Student: The target is a bacterial anti-sigma factor antagonist: MATVNVEQTQQGVVLKIDGRFDFNLHGEFRDAYEGALRENEPAKFIIDMAGTEYMDSSALGMLLILRDRLGCNSNRQVIVNCNKDILEILQVSNFDKLFTIQ

The starting antibody Fv, numbered sequentially along each chain, is: VH: QVQLQESGPGLVKPSQTLSLTCTVSGYSIARYYANNWIRQHPGKGLEWIGYILNSGTTNYNPSLKSRVTISRDTSKNQFSLKLSSVTAADTAVYYCARKEKDTWYWGQGTLVTVSS VL: DVVMTQSPLSLPVTLGQPASISCRSSQSPGGRNYPVELEWFQQRPGQSPRLLIYGVSNRASGVPDRFSGSGSGTDFTLKISRVEAEDVGVYYCYQDNLYIPTFGQGTKLEIK

Predicted structure:
């Protein structure tokens, strides 16, 4: 079962995505970042994909919606720990021009 | 502007618990913040002790974790440090410090001496 | 934990001359490959620390433009283009790898 887990840190909020990052996760992903934004305004969101097994075009759309919500600033969203297949998807989609990918 | 003030005993006996309170005053629009405790041993550098976030989540220096508790009282706009089983090695100036996004606010610091 | 090592530990400088302080981390930030926040603090004699630089290179509010930060990976630098008498104090680098923040050991800047 895919999940989004939220971790609060001194720098901001970590969104840990486990399993399949596809449309079925849409509500949980939105609720996670909107919940964090309601409580405060963290300096950045770190999207941790260490447990992410799969990502599709709906996930790319969800990331773009978050970026727009944060004011389209690449320094406020950092994607980390992608596996090789996910990193390739992000690179082919030119997400390295929109997000900081580590 | 946000201001911080440490308070508590300046002298603590060995094996007892060091207890300090930081009172936060002034206006801030930040709702995401970290309230830190940081100490400085005589003639030495800064050592991070731990923090408590606006959410109540705590994080502690691993070297001190077994002896440290950081807590808060939101009704009084205060947060506190308890350090148990102190020795002379815990003699230091203790600072409270609050991080809000790209800004830090520091208290003036309070010297705590651990001596019999 | 990430150890931050500063060099030099003592920095005598002639007034009006440049100064440079190095900070090196023992490992790339975070075992989870998270971004590191690298900051510099100044502590003048008898005062509390204050923030000079955040996010590696951004000057904090009210910090003169003679202060600049740079670096990447494990190597970071604080520079003062022309040292003034008010710059006397101890300078600390600080990292927050989203896990355990740590300070460097400090660099004492003095006017010789």
């Amino acid at each position: 079962m895919a999940t989004v887990n939220v971790e609060q840190t001194q720098q901001g909020v970590v969104l840990k995505i486990d399993g399949r990052f596809d449309f079925n996760l849409h509500g949980e992903f939105r609720d996670a970042y909107e919940g964090a934004l309601r409580e405060n305004e963290p300096a950045k969101f770190i999207i941790d994909m260490a447990g992410t097994e799969y990502m599709d075009s709906s996930a790319l759309g969800m990331l773009l919606i978050l970026r727009d919500r944060l004011g389209c600033n690449s320094n406020r969203q950092v994607i980390v720990n992608c596996n090789k297949d996910i990193l390739e998807i992000l690179q082919v989609s030119n997400f390295d021009k929109l997000f900081t990918i580590q | 502007q946000v201001q911080l003030q440490e308070s508590g005993p300046g002298l603590v006996k060995p094996s007892q618990t060091l207890s300090l309170t930081c009172t936060v005053s002034g206006y801030s629009i930040a709702r995401y913040y970290a309230n830190n405790w940081i100490r400085q041993h005589p003639g030495k550098g800064l050592e991070w002790i731990g923090y408590i976030l606006n959410s109540g989540t705590t994080n502690y220096n691993p070297s001190l974790k077994s002896r440290v508790t950081i807590s808060r009282d939101t009704s009084k706009n205060q947060f506190s440090l308890k350090l148990s089983s102190v020795t002379a090695a815990d003699t230091a100036v203790y600072y409270c410090a609050r991080k809000e996004k790209d800004t830090w606010y520091w208290g003036q610091g309070t010297l705590v001496t651990v001596s019999s | 934990d990430v150890v931050m090592t500063q060099s030099p530990l003592s920095l005598p400088v002639t007034l009006g001359q440049p100064a440079s302080i190095s900070c090196r981390s023992s490992q790339s930030p975070g075992g989870r490959n998270y971004p590191v926040e690298l900051e510099w603090f100044q502590q003048r004699p008898g005062q509390s620390p204050r923030l000079l630089i955040y996010g590696v290179s951004n000057r904090a509010s009210g910090v003169p433009d003679r202060f600049s930060g740079s670096g990447s990976g494990t190597d970071f630098t604080l520079k003062i283009s022309r040292v003034e008498a008010e710059d006397v104090g101890v300078y600390y680098c600080y990292q927050d790898n989203l896990y355990i923040p740590t300070f460097g050991q400090g660099t004492k800047l003095e006017i010789k």

Tutor: All the structures and binding outcomes here come from computation, not measurement.

Student: Which way does affinity move with HC W104E/LC L98M?

Tutor: Sharply upward, the predictions say, so this candidate becomes the reference. In CDR-H3, W104 only grazes target Q10, and glutamate makes no steady contact. In CDR-L3, methionine sits against target T9, Q11 and I46, just as leucine does. These contacts don't explain the gain, and neither mutation can take sole credit.

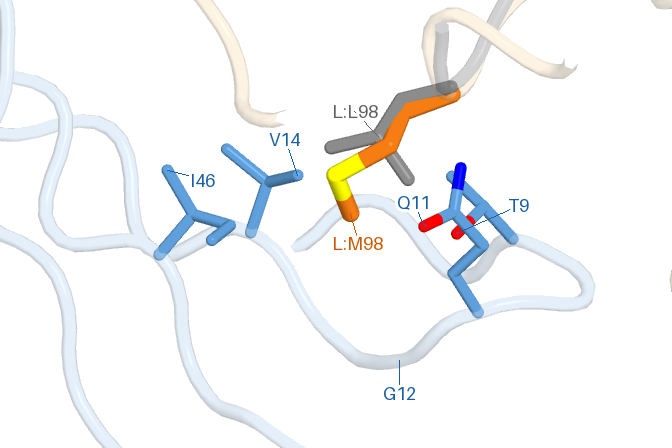
LC L98M near target T9, Q11 and I46, with the old side chain gray, the new one orange and target residues blue. Only one of the repeated predictions is pictured each time, with dashes for its possible hydrogen bonds; the description keeps to bonds found in a majority of the models.

Student: Should I expect HC Y51Q/L53Y to bind better or worse than the reference?

Tutor: Far worse, with no reliable pose predicted, so the reference stays. In CDR-H2, Y51 rests against target Q10 and hydrogen-bonds to its backbone, while L53 covers target Q8, T9 and Q10. Losing one ring and adding another may spoil that fit.

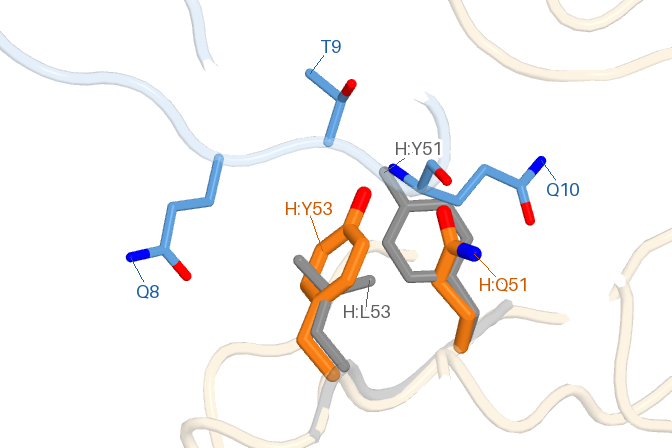
HC Y51Q/L53Y laid onto the earlier pose, beside target Q8, T9 and Q10.

Student: What does HC T57K/LC N33I do to binding?

Tutor: Predicted binding becomes much weaker. The CDR-H2 threonine hydrogen-bonds to target Q8, and lysine bonds to that residue's backbone. In CDR-L1, isoleucine gives up asparagine's hydrogen bonds to target Q102 for a backbone bond to target N81. Neighboring LC R32 switches its salt bridge from target E7 to D48, suggesting a shifted loop.

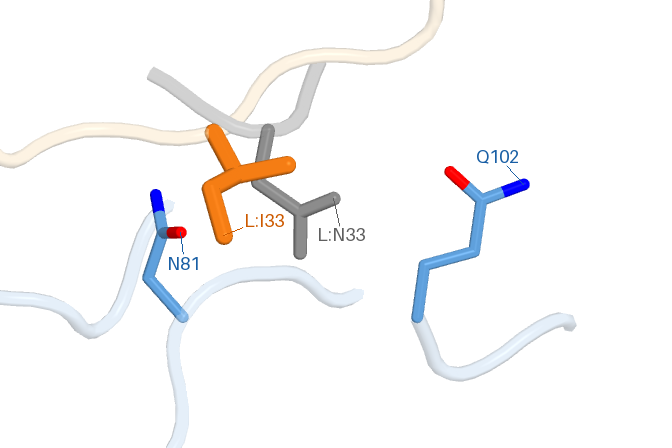
LC N33I with target N81 and Q102.

Student: Where does affinity go with LC Y34L/M98L?

Tutor: Downward, as modelled. Y34, in CDR-L1, lies on target strand residues V14, I46, D48 and V80 and hydrogen-bonds to D48. Leucine, without the ring or hydroxyl, holds no steady contact there. LC L98 still reaches target Q11 and I46 but trades T9 for V14.

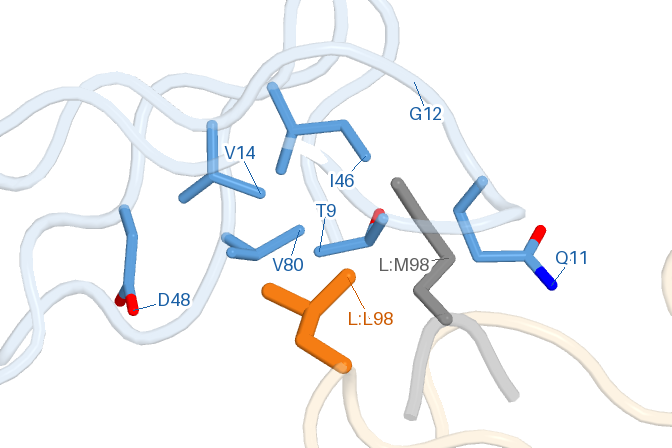
LC M98L with target residues including T9, Q11, V14 and I46.

Student: Would HC N36H/T57D be a better or worse one to order?

Tutor: Much worse, by prediction. N36 in CDR-H1 hydrogen-bonds to target Q10, and HC T57 to target Q8. A bulkier histidine or a charged aspartate could disrupt those bonds, but the candidate has no dependable pose to check.

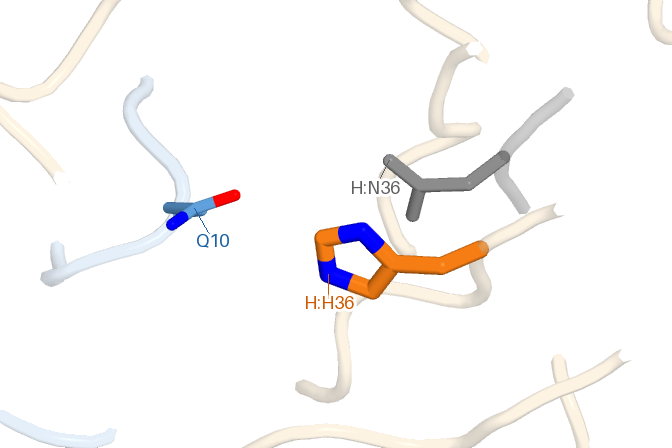
HC N36H beside target Q10.

Student: What follows from HC Y51I/LC R32K?

Tutor: Much weaker computed binding, and an uncertain pose. Isoleucine lacks the hydroxyl HC Y51 can offer target Q10. LC R32 forms a salt bridge with target E7, close to the like-charged target K16. Lysine keeps the charge but has less reach and fewer ways to hydrogen-bond.

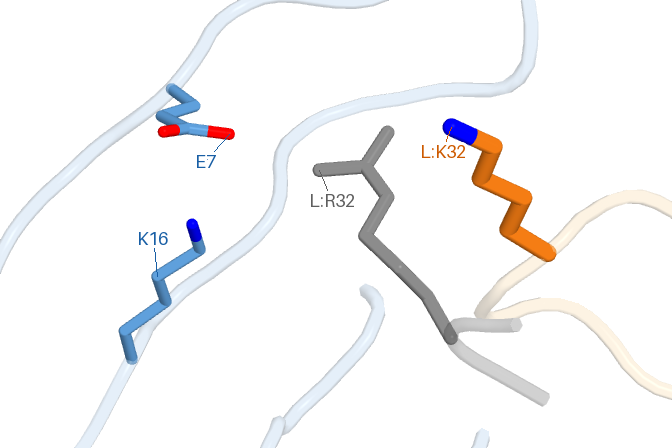
LC R32K near target E7 and K16.

Student: Does affinity rise or fall with LC Y34L/M98G?

Tutor: It is predicted to fall. Leucine leaves tyrosine's hydrophobic patch and rests against target Q102, while glycine only brushes target T9, V14 and I46. Both mutations probably leave the strand surface less well covered.

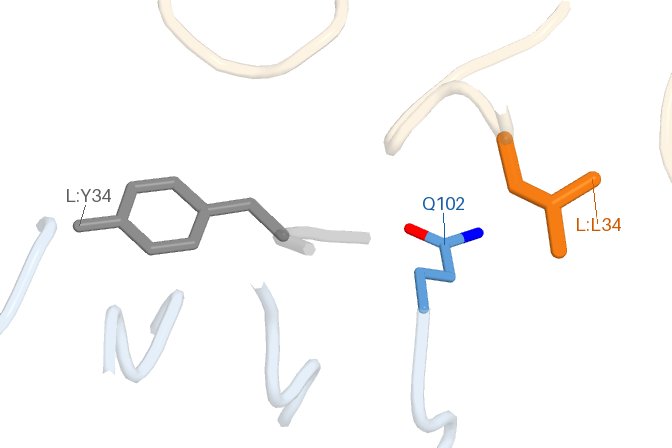
LC Y34L near target Q102, with the old binder laid onto the new pose.

Student: Is HC Y32F/LC Y34N better or worse than the reference?

Tutor: Far worse in the predictions. HC Y32, in CDR-H1, hydrogen-bonds to the backbone of target T9 and G12 and nestles against the N40 to P42 loop. Phenylalanine keeps most of the packing but loses those bonds. The small, polar LC N34 abandons the hydrophobic patch, and LC P35 loses target I46 and V78 too.

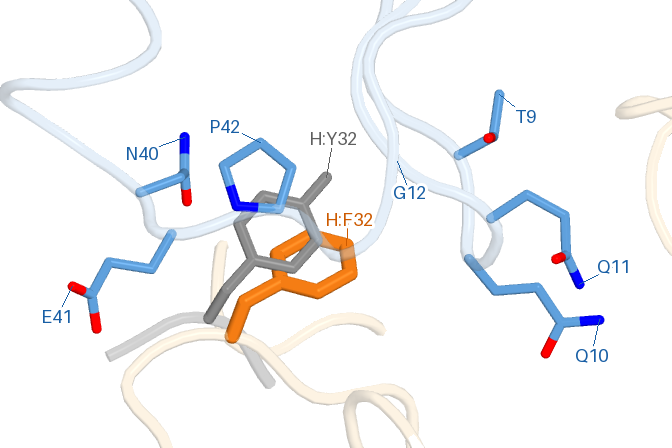
HC Y32F among target T9, G12, N40, E41 and P42.

Student: How does HC Y32F/LC D96H affect binding?

Tutor: Modelled binding weakens greatly, and no pose is trustworthy. D96 in CDR-L3 hydrogen-bonds to target Q10 and, through its backbone, to target Q11. Swapping its carboxylate for a ring while removing the HC Y32 hydroxyl may loosen the hold on that target loop.

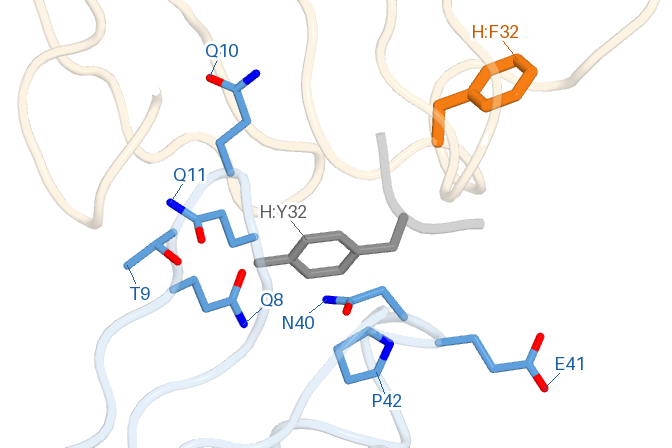
HC Y32F near target T9, Q10 and N40 to P42.

Student: Which direction does HC Y51F/LC R32Y take affinity?

Tutor: Steeply downward, in the model. HC F51 still touches target Q10 but cannot bond to its backbone, and LC Y32 leans on target N81 with no salt bridge. HC K99 and LC Y94 also lose their contacts with Q10, so the cluster around that glutamine seems to loosen.

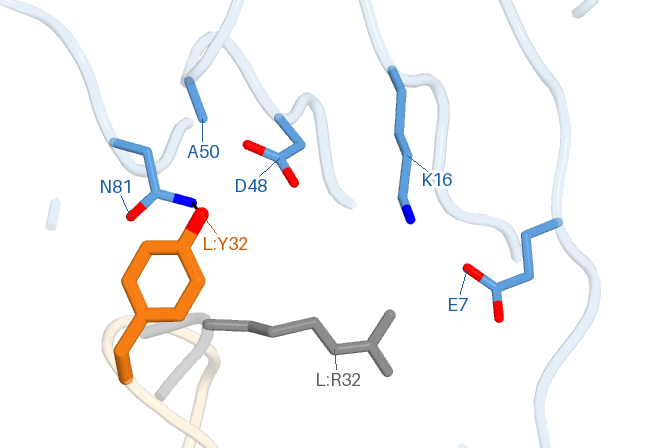
LC R32Y with target E7, K16, D48, A50 and N81.

Student: If I order HC R31K/LC R32F, should I expect better or worse binding?

Tutor: Expect worse. In CDR-H1, R31 forms a salt bridge with target E41, whereas lysine merely rests against it. LC F32 has no charge to pair with target E7 and scarcely reaches target N81. Losing these charge pairs is a plausible cause.

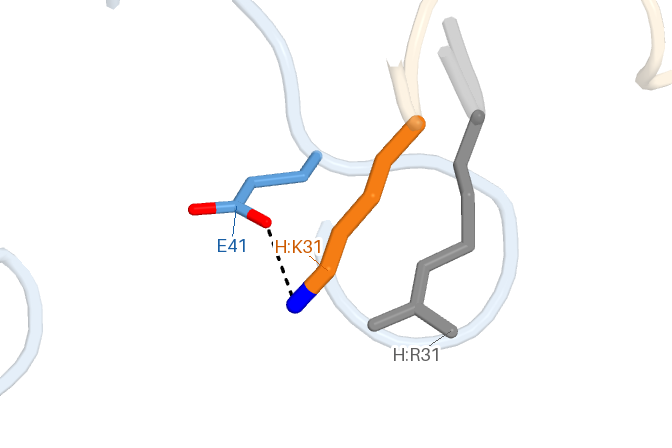
HC R31K beside target E41.

Student: What is the consequence of HC T57S/LC Y34L?

Tutor: Much weaker predicted binding, without a settled pose. Serine keeps a hydroxyl that could serve target Q8, while leucine again removes the ring from the hydrophobic patch. The drop exceeds those of the earlier Y34L candidates, so serine may not be harmless, though the accompanying mutations differ.

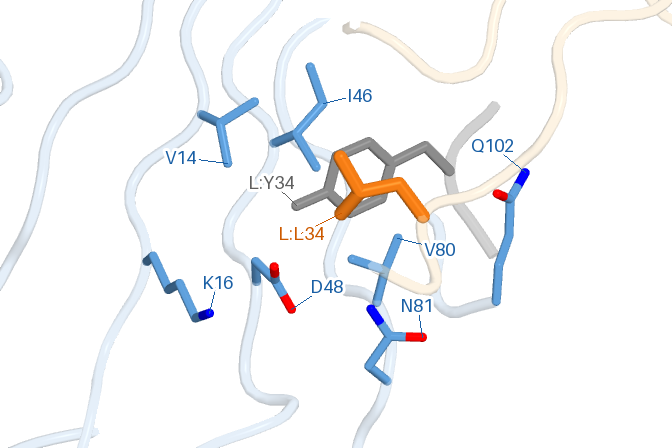
LC Y34L near target V14, I46, D48 and V80.

Student: How does affinity shift with HC Y32S/LC M98K?

Tutor: Far downward, as computed, and the pose is unresolved. Serine is probably too short to span target T9 to P42 as tyrosine does. Lysine brings a charge to where methionine meets the hydrophobic target I46.

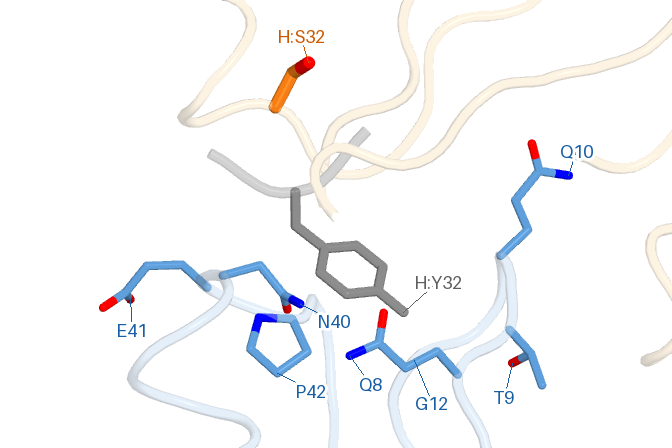
HC Y32S with target T9, G12 and N40 to P42.

Student: Does HC L53F/LC P35L bind better or worse?

Tutor: Far worse, the model says, with no convincing pose. Phenylalanine may crowd target Q8 to Q10, where leucine fits. LC P35 sits on target I46 and V78, and its rigid ring may also shape CDR-L1 in a way leucine cannot.

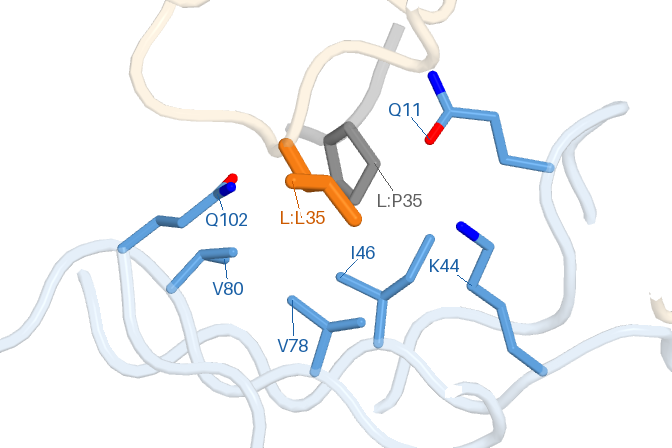
LC P35L near target I46, V78 and V80.

Student: What happens to binding with HC Y32R/K99H?

Tutor: It is predicted to weaken. Arginine only skims target E41, giving up tyrosine's packing and backbone bonds. In CDR-H3, histidine contacts target Q10 as lysine does. The tyrosine looks the likelier loss, although this pair cannot establish that.

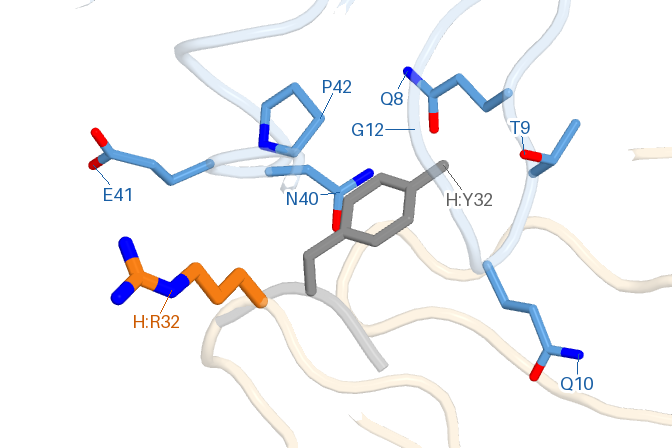
HC Y32R with target T9, G12 and N40 to P42.

Student: Which way does LC R32N/Y34L move affinity?

Tutor: A long way down in the predictions, leaving no credible pose. CDR-L1 loses both the charge that pairs with target E7 and the tyrosine that bonds to target D48, perhaps leaving too little to anchor it.

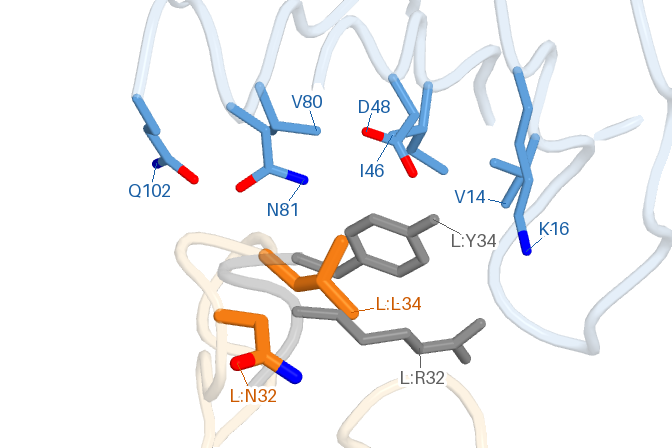
LC R32N/Y34L near target V14, K16, I46 and D48.

Student: Is LC M98V/P101I a better or worse one to order?

Tutor: Better; predicted binding improves, and it becomes the reference. In CDR-L3, the shorter valine keeps only target T9, and isoleucine, like proline, just grazes target Q10. Elsewhere, LC N33 and P35 gain backbone hydrogen bonds to target N81 and Q11, and LC E37 gains a salt bridge with target K44. LC R32 loses target E7, and LC Y34 loses target V14. The benefit may come from the loops resettling, and neither mutation is isolated.

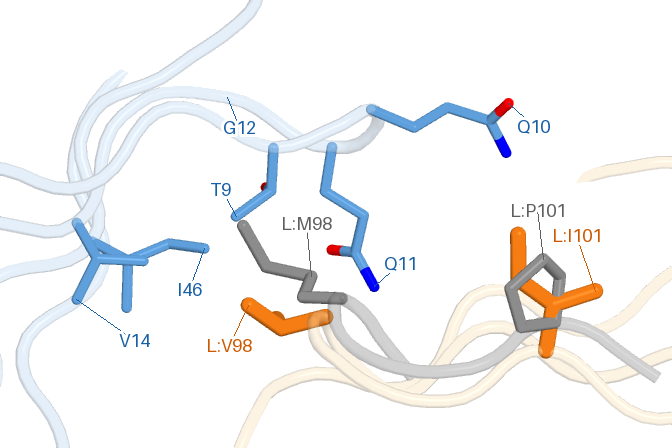
LC M98V/P101I with target T9, Q10, Q11, V14 and I46.

Student: What does LC G31S/I101A do to binding?

Tutor: Predicted binding becomes much weaker, so the reference stays. G31 in CDR-L1 and I101 lightly touch target N81 and Q10 respectively, and neither replacement makes steady contact. Those losses seem too small to explain the drop. HC Y32 also loses target T9, N40 and P42, suggesting a wider shift.

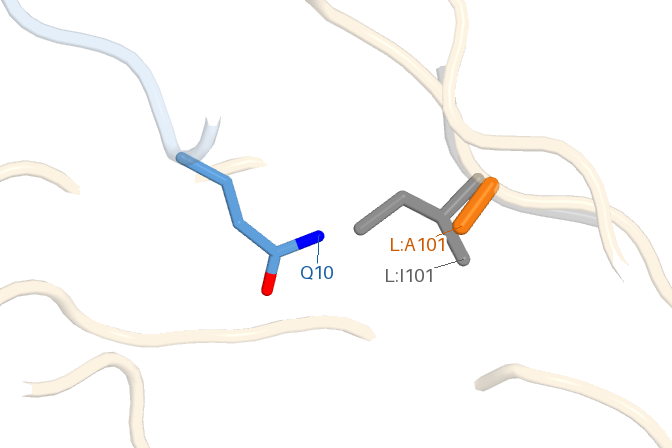
LC I101A near target Q10.

Student: Which design comes out best overall?

Tutor: The one carrying HC W104E and LC L98V/P101I, with a confident modelled interface and far better predicted binding than the start: VH: QVQLQESGPGLVKPSQTLSLTCTVSGYSIARYYANNWIRQHPGKGLEWIGYILNSGTTNYNPSLKSRVTISRDTSKNQFSLKLSSVTAADTAVYYCARKEKDTEYWGQGTLVTVSS VL: DVVMTQSPLSLPVTLGQPASISCRSSQSPGGRNYPVELEWFQQRPGQSPRLLIYGVSNRASGVPDRFSGSGSGTDFTLKISRVEAEDVGVYYCYQDNVYIITFGQGTKLEIK

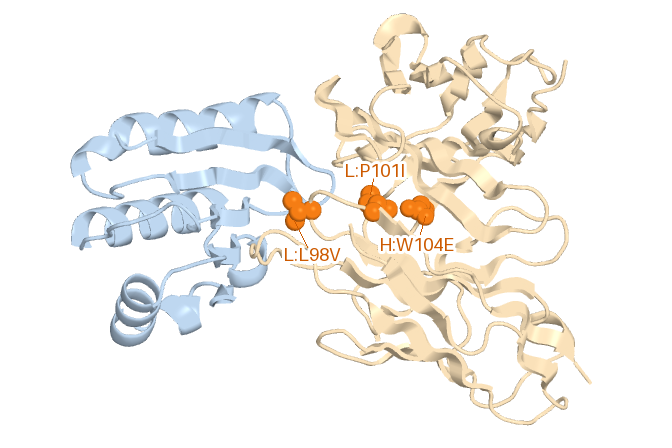
The final complex, target pale blue and binder pale orange, with side chains that differ from the start as orange spheres.

Student: So what does this target want from a binder?

Tutor: The predictions favor enclosing target Q10 with hydrogen-bonding partners at HC N36, HC Y51, LC Y94 and LC D96, with HC L53 against target Q8 and T9. They favor tyrosine at HC 32, bonding to the target T9 backbone and covering N40 and P42, and at LC 34, meeting target D48 and V80. LC P35 covers target I46 and V78, while LC R32 and E37 supply opposite charges for target D48 and K44.

The gains come with mutations at lightly engaged or adaptable positions: glutamate at HC 104, a modest hydrophobic side chain at LC 98 and isoleucine at LC 101. Since mutations come in pairs, individual preferences remain inferences. Still, the predictions argue against replacing the tyrosines at HC 32, HC 51 and LC 34, even conservatively, giving up LC R32, or adding rings at HC 36, HC 53 or LC 96 around target Q10.